# Substitutions in a nanobody against an Erysipelotrichales ParB/Sulfiredoxin domain-containing protein

The surface covered by the binder comprised a loop and adjoining helices, where acidic side chains lay among aromatic and polar ones. It belonged to a ParB/Sulfiredoxin domain-containing protein from Erysipelotrichales, and the sequence used may represent a single domain. All structures and binding outcomes described here were computed, and none was measured in the laboratory.

Target sequence: MKIETAALHEIQFNECAYTDALYCSLKRIGQNFPIHVKRLENGYRCVDGTKRLNAIQQILSEDPLFPKFQQIRILVVETARTAPPYHLHNHH

Starting nanobody (VHH): QVQLQESGGGLVQAGGSLRLSCAASGSISDAYTTTWYRQAPGKQREWVATMYSGGGTRYASSVEGRFTLSRDNAKNTVYLQMNSLKPEDTAVYYCNLRRNGVQYWGQGTQVTVSS

Numbering is sequential along each chain and follows no antibody scheme. CDR1, CDR2 and CDR3 are the binder's variable loops.

On the target's helices, binder Arg58 formed salt bridges with Asp20 and Glu62, hydrogen-bonded to Tyr23, and lay against Tyr23 and Gln58. Binder Thr50 hydrogen-bonded to target Gln58. In the binder's framework, Tyr37 hydrogen-bonded to target Ser61, and Trp47 rested on target Ser61 and Glu62. On the target's loop, Glu15 was met by binder Ala31, Arg98 and the backbone of Asn100.

Each trial altered the working design, meaning the best binder up to that point, and was compared with it.

## Trial 1: p.Ser53Phe and p.Gly101Arg

On this prediction, p.Ser53Phe in CDR2 with p.Gly101Arg in CDR3 made binding weaker. Ser53 had grazed target Glu15, Cys16 and Ala17, and Gly101 had grazed target Phe13 and Glu15. The variant could not be placed reliably on the target. Either larger side chain may have crowded the target's loop, and neither was kept.

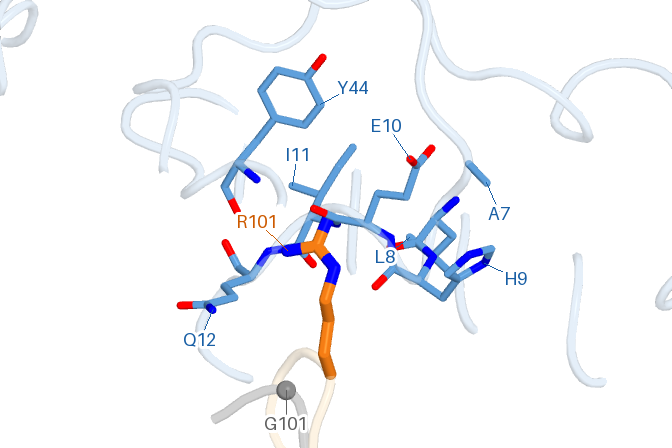
The p.Gly101Arg site is overlaid on the earlier pose, with the old residue in gray, the new in orange, and target residues including His9, Glu10 and Ile11 in blue. Dashes in these pictures mark polar contacts in a single prediction; the text counts only contacts that most of the models share.

## Trial 2: p.Tyr52Ala

The model indicated that p.Tyr52Ala in CDR2 greatly strengthened the interface. The tyrosine had rested against target Tyr18, which alanine scarcely reached, but neighbouring binder Ser53 now settled against target Glu15 and Cys16. Removing the ring probably let CDR2 sit closer to the target's loop. The substitution entered the working design.

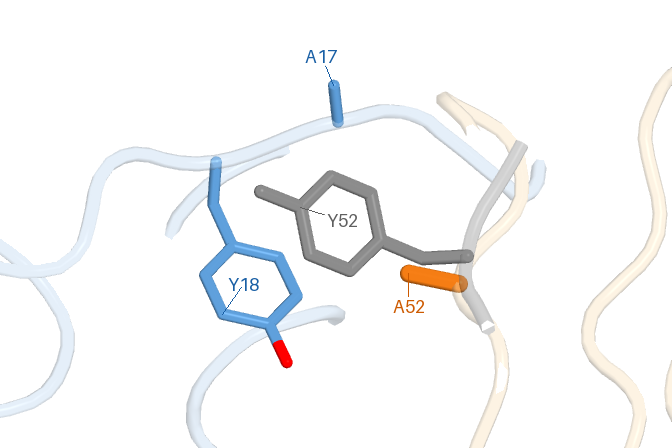
The p.Tyr52Ala site is shown with target Ala17 and Tyr18.

## Trial 3: p.Arg98Ala and p.Gly101Phe

With p.Arg98Ala and p.Gly101Phe in CDR3, predicted engagement of the target was far poorer than for the working design. Arg98 had lain along target Phe13, Glu15 and Gln57, with a salt bridge to Glu15 and a hydrogen bond to Gln57. No dependable complex emerged. Loss of that long side chain, added bulk at position 101, or both could have been responsible, and the pair was discarded.

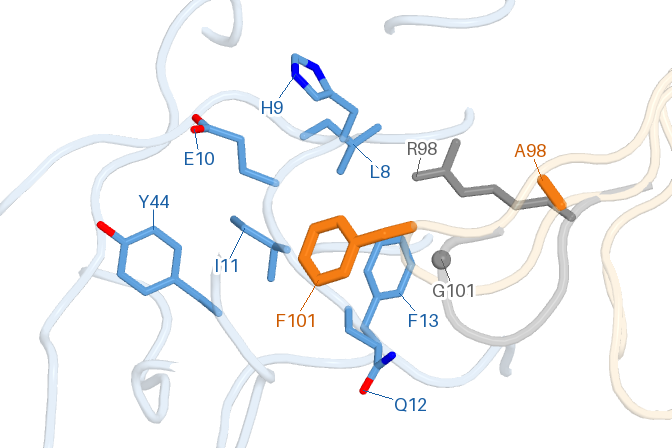
The p.Arg98Ala and p.Gly101Phe sites are overlaid on the earlier pose, with target residues including Ile11, Gln12 and Phe13.

## Trial 4: p.Gly56Ser

The p.Gly56Ser variant lost predicted affinity. Neither residue at this CDR2 position contacted the target consistently, but binder Ser53 no longer rested against target Cys16. Glycine permits backbone angles that serine disfavors, so an indirect change in loop shape was plausible. Gly56 was retained.

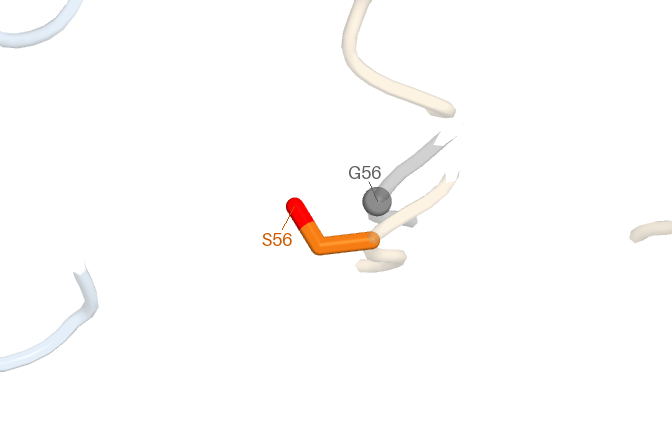
The p.Gly56Ser site is shown, with no target residue near enough to draw.

## Trial 5: p.Thr33Glu and p.Arg58Phe

As predicted here, p.Thr33Glu in CDR1 with p.Arg58Phe in CDR2 made binding much weaker. Thr33 had hydrogen-bonded to target Glu15, and Arg58 had paired with target Asp20 and Glu62. The variant's placement was uncertain. Glutamate might have repelled Glu15, and phenylalanine could form no salt bridges, but the effects were not separated. Both were dropped.

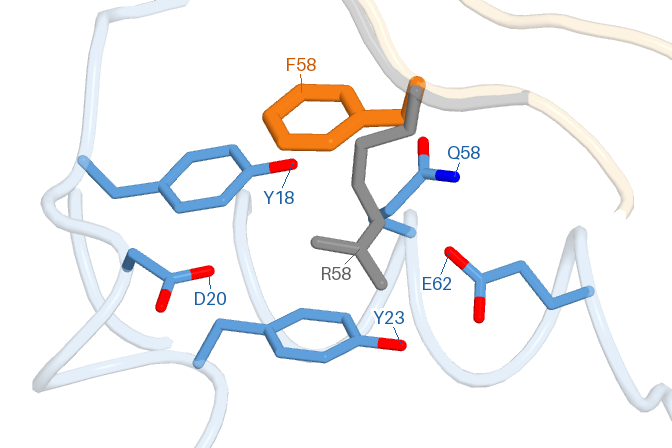
The p.Arg58Phe site is overlaid on the earlier pose, with target Tyr18, Asp20, Tyr23, Gln58 and Glu62.

## Trial 6: p.Thr50Glu

According to the model, p.Thr50Glu in CDR2 severely weakened the interface. Threonine had nestled against target Gln58 and hydrogen-bonded to it, whereas the variant had no well-defined binding position. A longer, charged side chain probably fitted poorly in a space suited to a small hydroxyl-bearing one. Thr50 stayed.

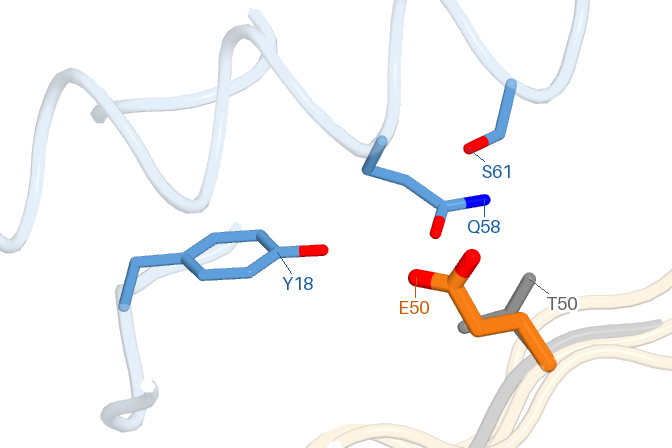
The p.Thr50Glu site is overlaid on the earlier pose, with target Tyr18, Gln58 and Ser61.

## Trial 7: p.Ala31Asp and p.Arg99Thr

With p.Ala31Asp in CDR1 and p.Arg99Thr in CDR3, the target was predicted to be engaged better than by the working design. Asp31 lay against target Glu15, which alanine had only brushed, while position 99 remained peripheral. Binder Gly101 gained a backbone hydrogen bond to target Glu15. Binder Arg98 gained a hydrogen bond to the backbone of target Phe13, although it ceased packing against target Gln57.

Charge attraction could not readily explain the gain, since the binder became more negative beside a glutamate. A better seating of CDR3 seemed likelier. Neither substitution could be credited alone, and both were carried forward.

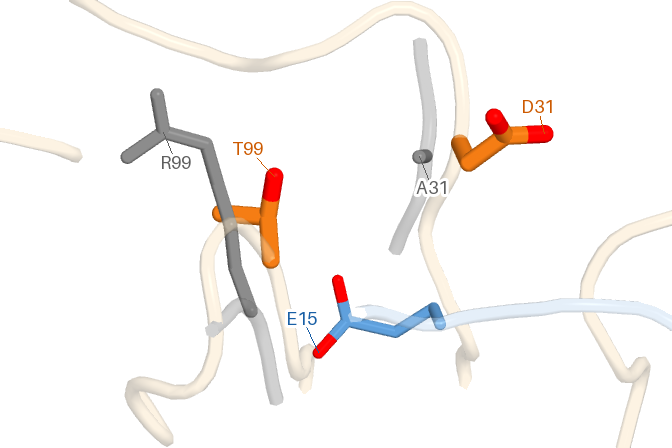
The p.Ala31Asp and p.Arg99Thr sites are shown with target Glu15.

## Trial 8: p.Ala52Leu

The p.Ala52Leu variant suffered a large loss of computed affinity. Alanine had skimmed target Tyr18, whereas leucine pressed against target Asp20 and Tyr23. Binder Tyr37 lost its hydrogen bond to target Ser61, and binder Ser53 its packing against target Glu15 and Cys16. Like the original tyrosine, leucine appeared to make local contacts at the expense of the wider fit. Ala52 was kept.

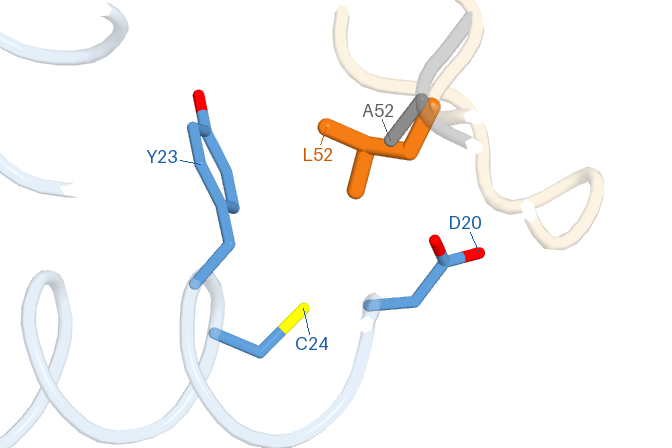
The p.Ala52Leu site is shown with target Asp20, Tyr23 and Cys24, the previous binder being overlaid on the new pose.

## Trial 9: p.Asp31Tyr

On this prediction, p.Asp31Tyr made binding far weaker. Aspartate had lain against target Glu15, but tyrosine found no stable partner. Binder Arg98 also lost its hydrogen bond to the target Phe13 backbone and its packing against Glu15. The ring may have shifted the binder on the target's loop, and Asp31 was retained.

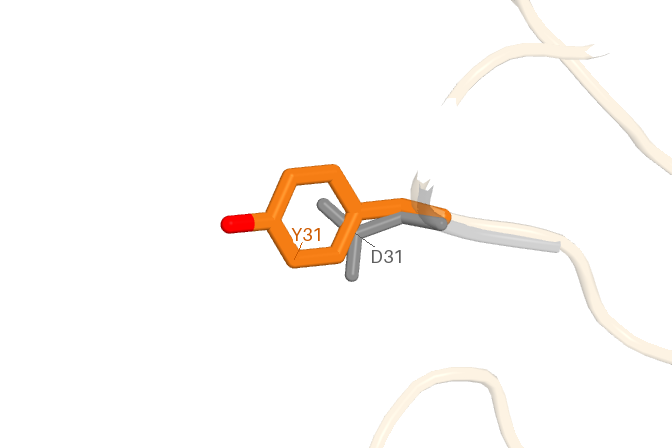
The p.Asp31Tyr site is shown with the previous binder overlaid on the new pose and no target residue within drawing range.

## Trial 10: p.Ser53Asp and p.Thr99Asn

The model indicated that p.Ser53Asp with p.Thr99Asn greatly weakened the interface. Aspartate preserved serine's contacts with target Glu15 and Cys16, and position 99 still only grazed Glu15. Binder Asp31 lost its packing against target Glu15, while binder Arg98 again lay against target Gln57. Repulsion between Asp53 and target Glu15 was possible, although Asn99 could have contributed. Neither was adopted.

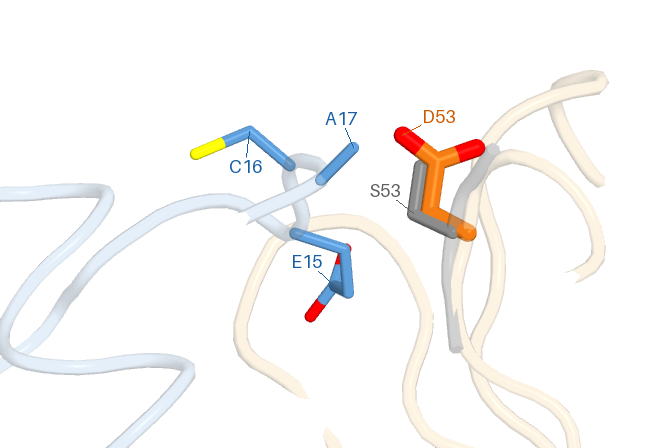
The p.Ser53Asp site is shown with target Glu15, Cys16 and Ala17.

## Trial 11: p.Arg58Glu

With p.Arg58Glu in place, modelled engagement was far worse than for the working design. Arginine had bridged target Asp20 and Glu62 and contacted target Tyr23 and Gln58, and no reliable arrangement was found for the variant. Charge reversal probably turned attraction into repulsion, consistent with this site needing a positive residue. Arg58 remained.

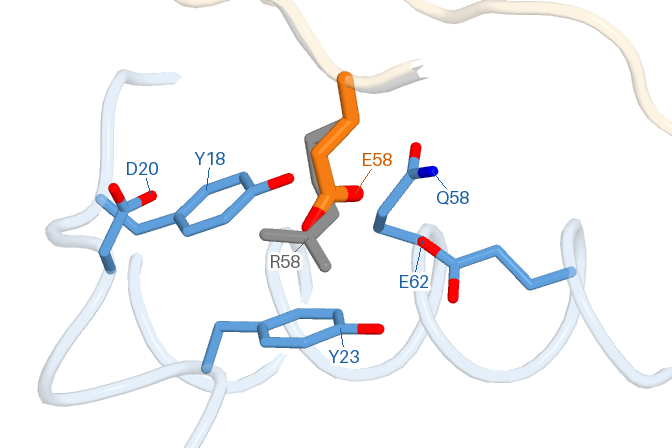
The p.Arg58Glu site is overlaid on the earlier pose, with target Tyr18, Asp20, Tyr23, Gln58 and Glu62.

## Trial 12: p.Ser53Phe

The variant carrying p.Ser53Phe alone showed a steep fall in predicted affinity. Phenylalanine contacted target Glu15 and Cys16 as serine had. As in trial 10, packing of binder Asp31 against target Glu15 disappeared, and that of binder Arg98 against target Gln57 returned. The contacts did not explain the size of the loss, though crowding was possible. Ser53 was kept.

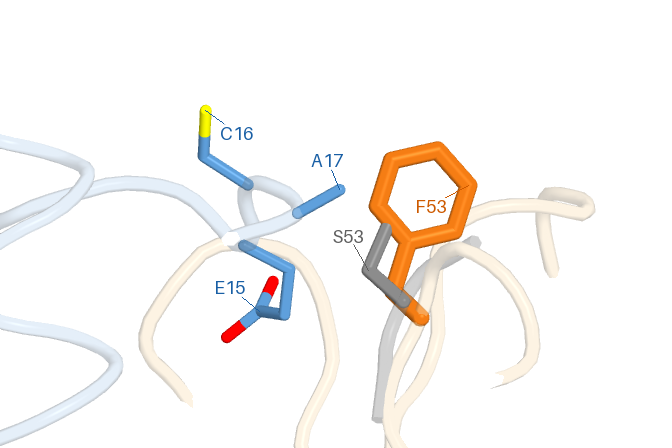
The p.Ser53Phe site is shown with target Glu15, Cys16 and Ala17.

## Trial 13: p.Ser53Trp and p.Gln103Ile

By this calculation, p.Ser53Trp with p.Gln103Ile made binding much weaker. Tryptophan reached target Ala17 as well as Glu15 and Cys16, while Ile103 in CDR3 gave up a faint contact with target Gln57. Binder Arg98 regained packing against Gln57 but lost its hydrogen bond to the target Phe13 backbone. Binder Asp31 no longer lay against target Glu15, and binder Tyr37 lost its hydrogen bond to target Ser61. Bulk at position 53 may again have disturbed the fit, though its effect was not isolated. The pair was discarded.

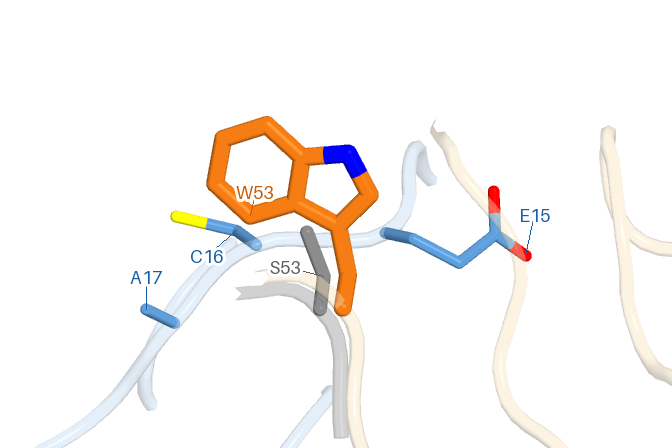
The p.Ser53Trp site is shown with target Glu15, Cys16 and Ala17.

## Trial 14: p.Ser53Tyr and p.Arg58Met

In the model, p.Ser53Tyr with p.Arg58Met severely weakened the interface. The variant's contacts could not be assigned with confidence. Methionine lacked the charge that had paired Arg58 with target Asp20 and Glu62, and tyrosine added a ring where serine had met target Glu15 and Cys16. Either might have sufficed, and neither was kept.

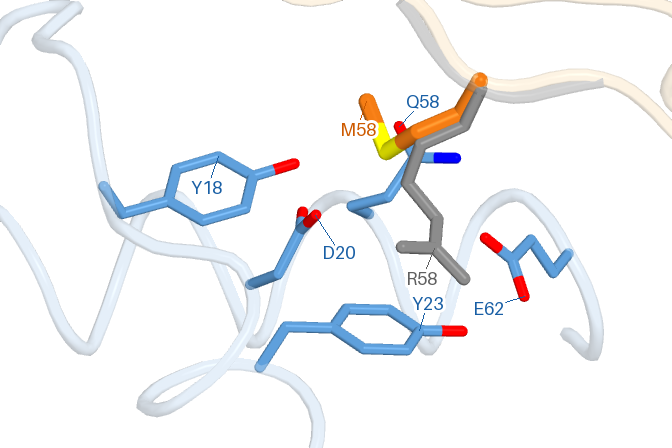
The p.Arg58Met site is overlaid on the earlier pose, with target Tyr18, Asp20, Tyr23, Gln58 and Glu62.

## Trial 15: p.Gly101Pro

With p.Gly101Pro in place, the target was expected to be engaged far less well than by the working design. The glycine backbone had hydrogen-bonded to target Glu15, and the variant gave no trustworthy complex. Proline lacks an amide hydrogen and restricts the backbone, so it may have both removed that bond and distorted CDR3. Gly101 stayed.

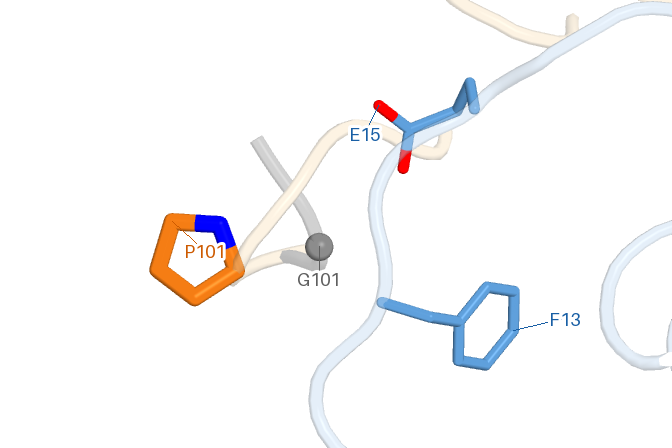
The p.Gly101Pro site is overlaid on the earlier pose, with target Phe13 and Glu15.

## Trial 16: p.Arg98Met

The p.Arg98Met variant gained predicted affinity. Methionine gave up arginine's salt bridge to target Glu15 and its hydrogen bonds to target Phe13 and Gln57, and lay along target Phe13, Asn14 and Glu15. Binder Ser29 in CDR1 gained a hydrogen bond to Glu15, while binder Asp31 ceased packing against it. A long, flexible side chain seemed to matter more here than charge, perhaps because Glu15 had other polar partners. The substitution was adopted.

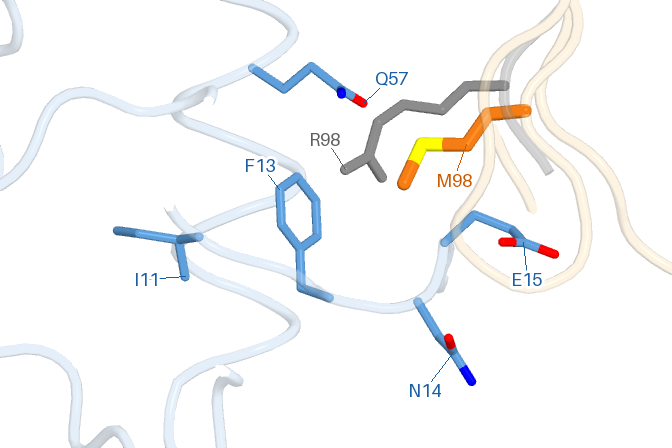
The p.Arg98Met site is shown with target Ile11, Phe13, Asn14, Glu15 and Gln57.

## The design with p.Ala31Asp, p.Tyr52Ala, p.Arg98Met and p.Arg99Thr

The best design overall combined these four substitutions. It was predicted to bind far better than the starting nanobody, and its interface was modelled with confidence.

Final sequence: QVQLQESGGGLVQAGGSLRLSCAASGSISDDYTTTWYRQAPGKQREWVATMASGGGTRYASSVEGRFTLSRDNAKNTVYLQMNSLKPEDTAVYYCNLMTNGVQYWGQGTQVTVSS

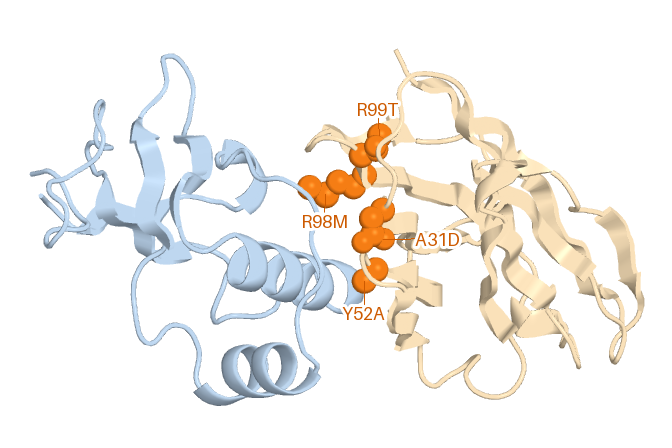
The whole final complex is shown with the target in pale blue, the binder in pale orange, and side chains that differ from the start as orange spheres.

## What the predictions favored

Against the target's helices, the predictions favored arginine at binder position 58 to pair with target Asp20 and Glu62, and a small polar threonine at position 50 to meet target Gln58. The binder's framework aromatics Tyr37 and Trp47 covered target Ser61 and Glu62, although they were never varied.

Against the target's loop, they favored a long, nonpolar methionine at binder position 98, with target Glu15 accepting hydrogen bonds from binder Ser29 and the backbones of Asn100 and Gly101. Binder Asp31 and Thr99 were beneficial as a pair. Small residues were preferred elsewhere on the binder: alanine at 52, serine at 53, and glycine at 56 and 101.

The changes to avoid, on these predictions, were bulk at binder positions 31, 52 and 53, negative charge at 50 and 58, and proline at 101. Extra contacts made by a larger side chain were a poor guide to predicted binding when they came at the cost of contacts elsewhere.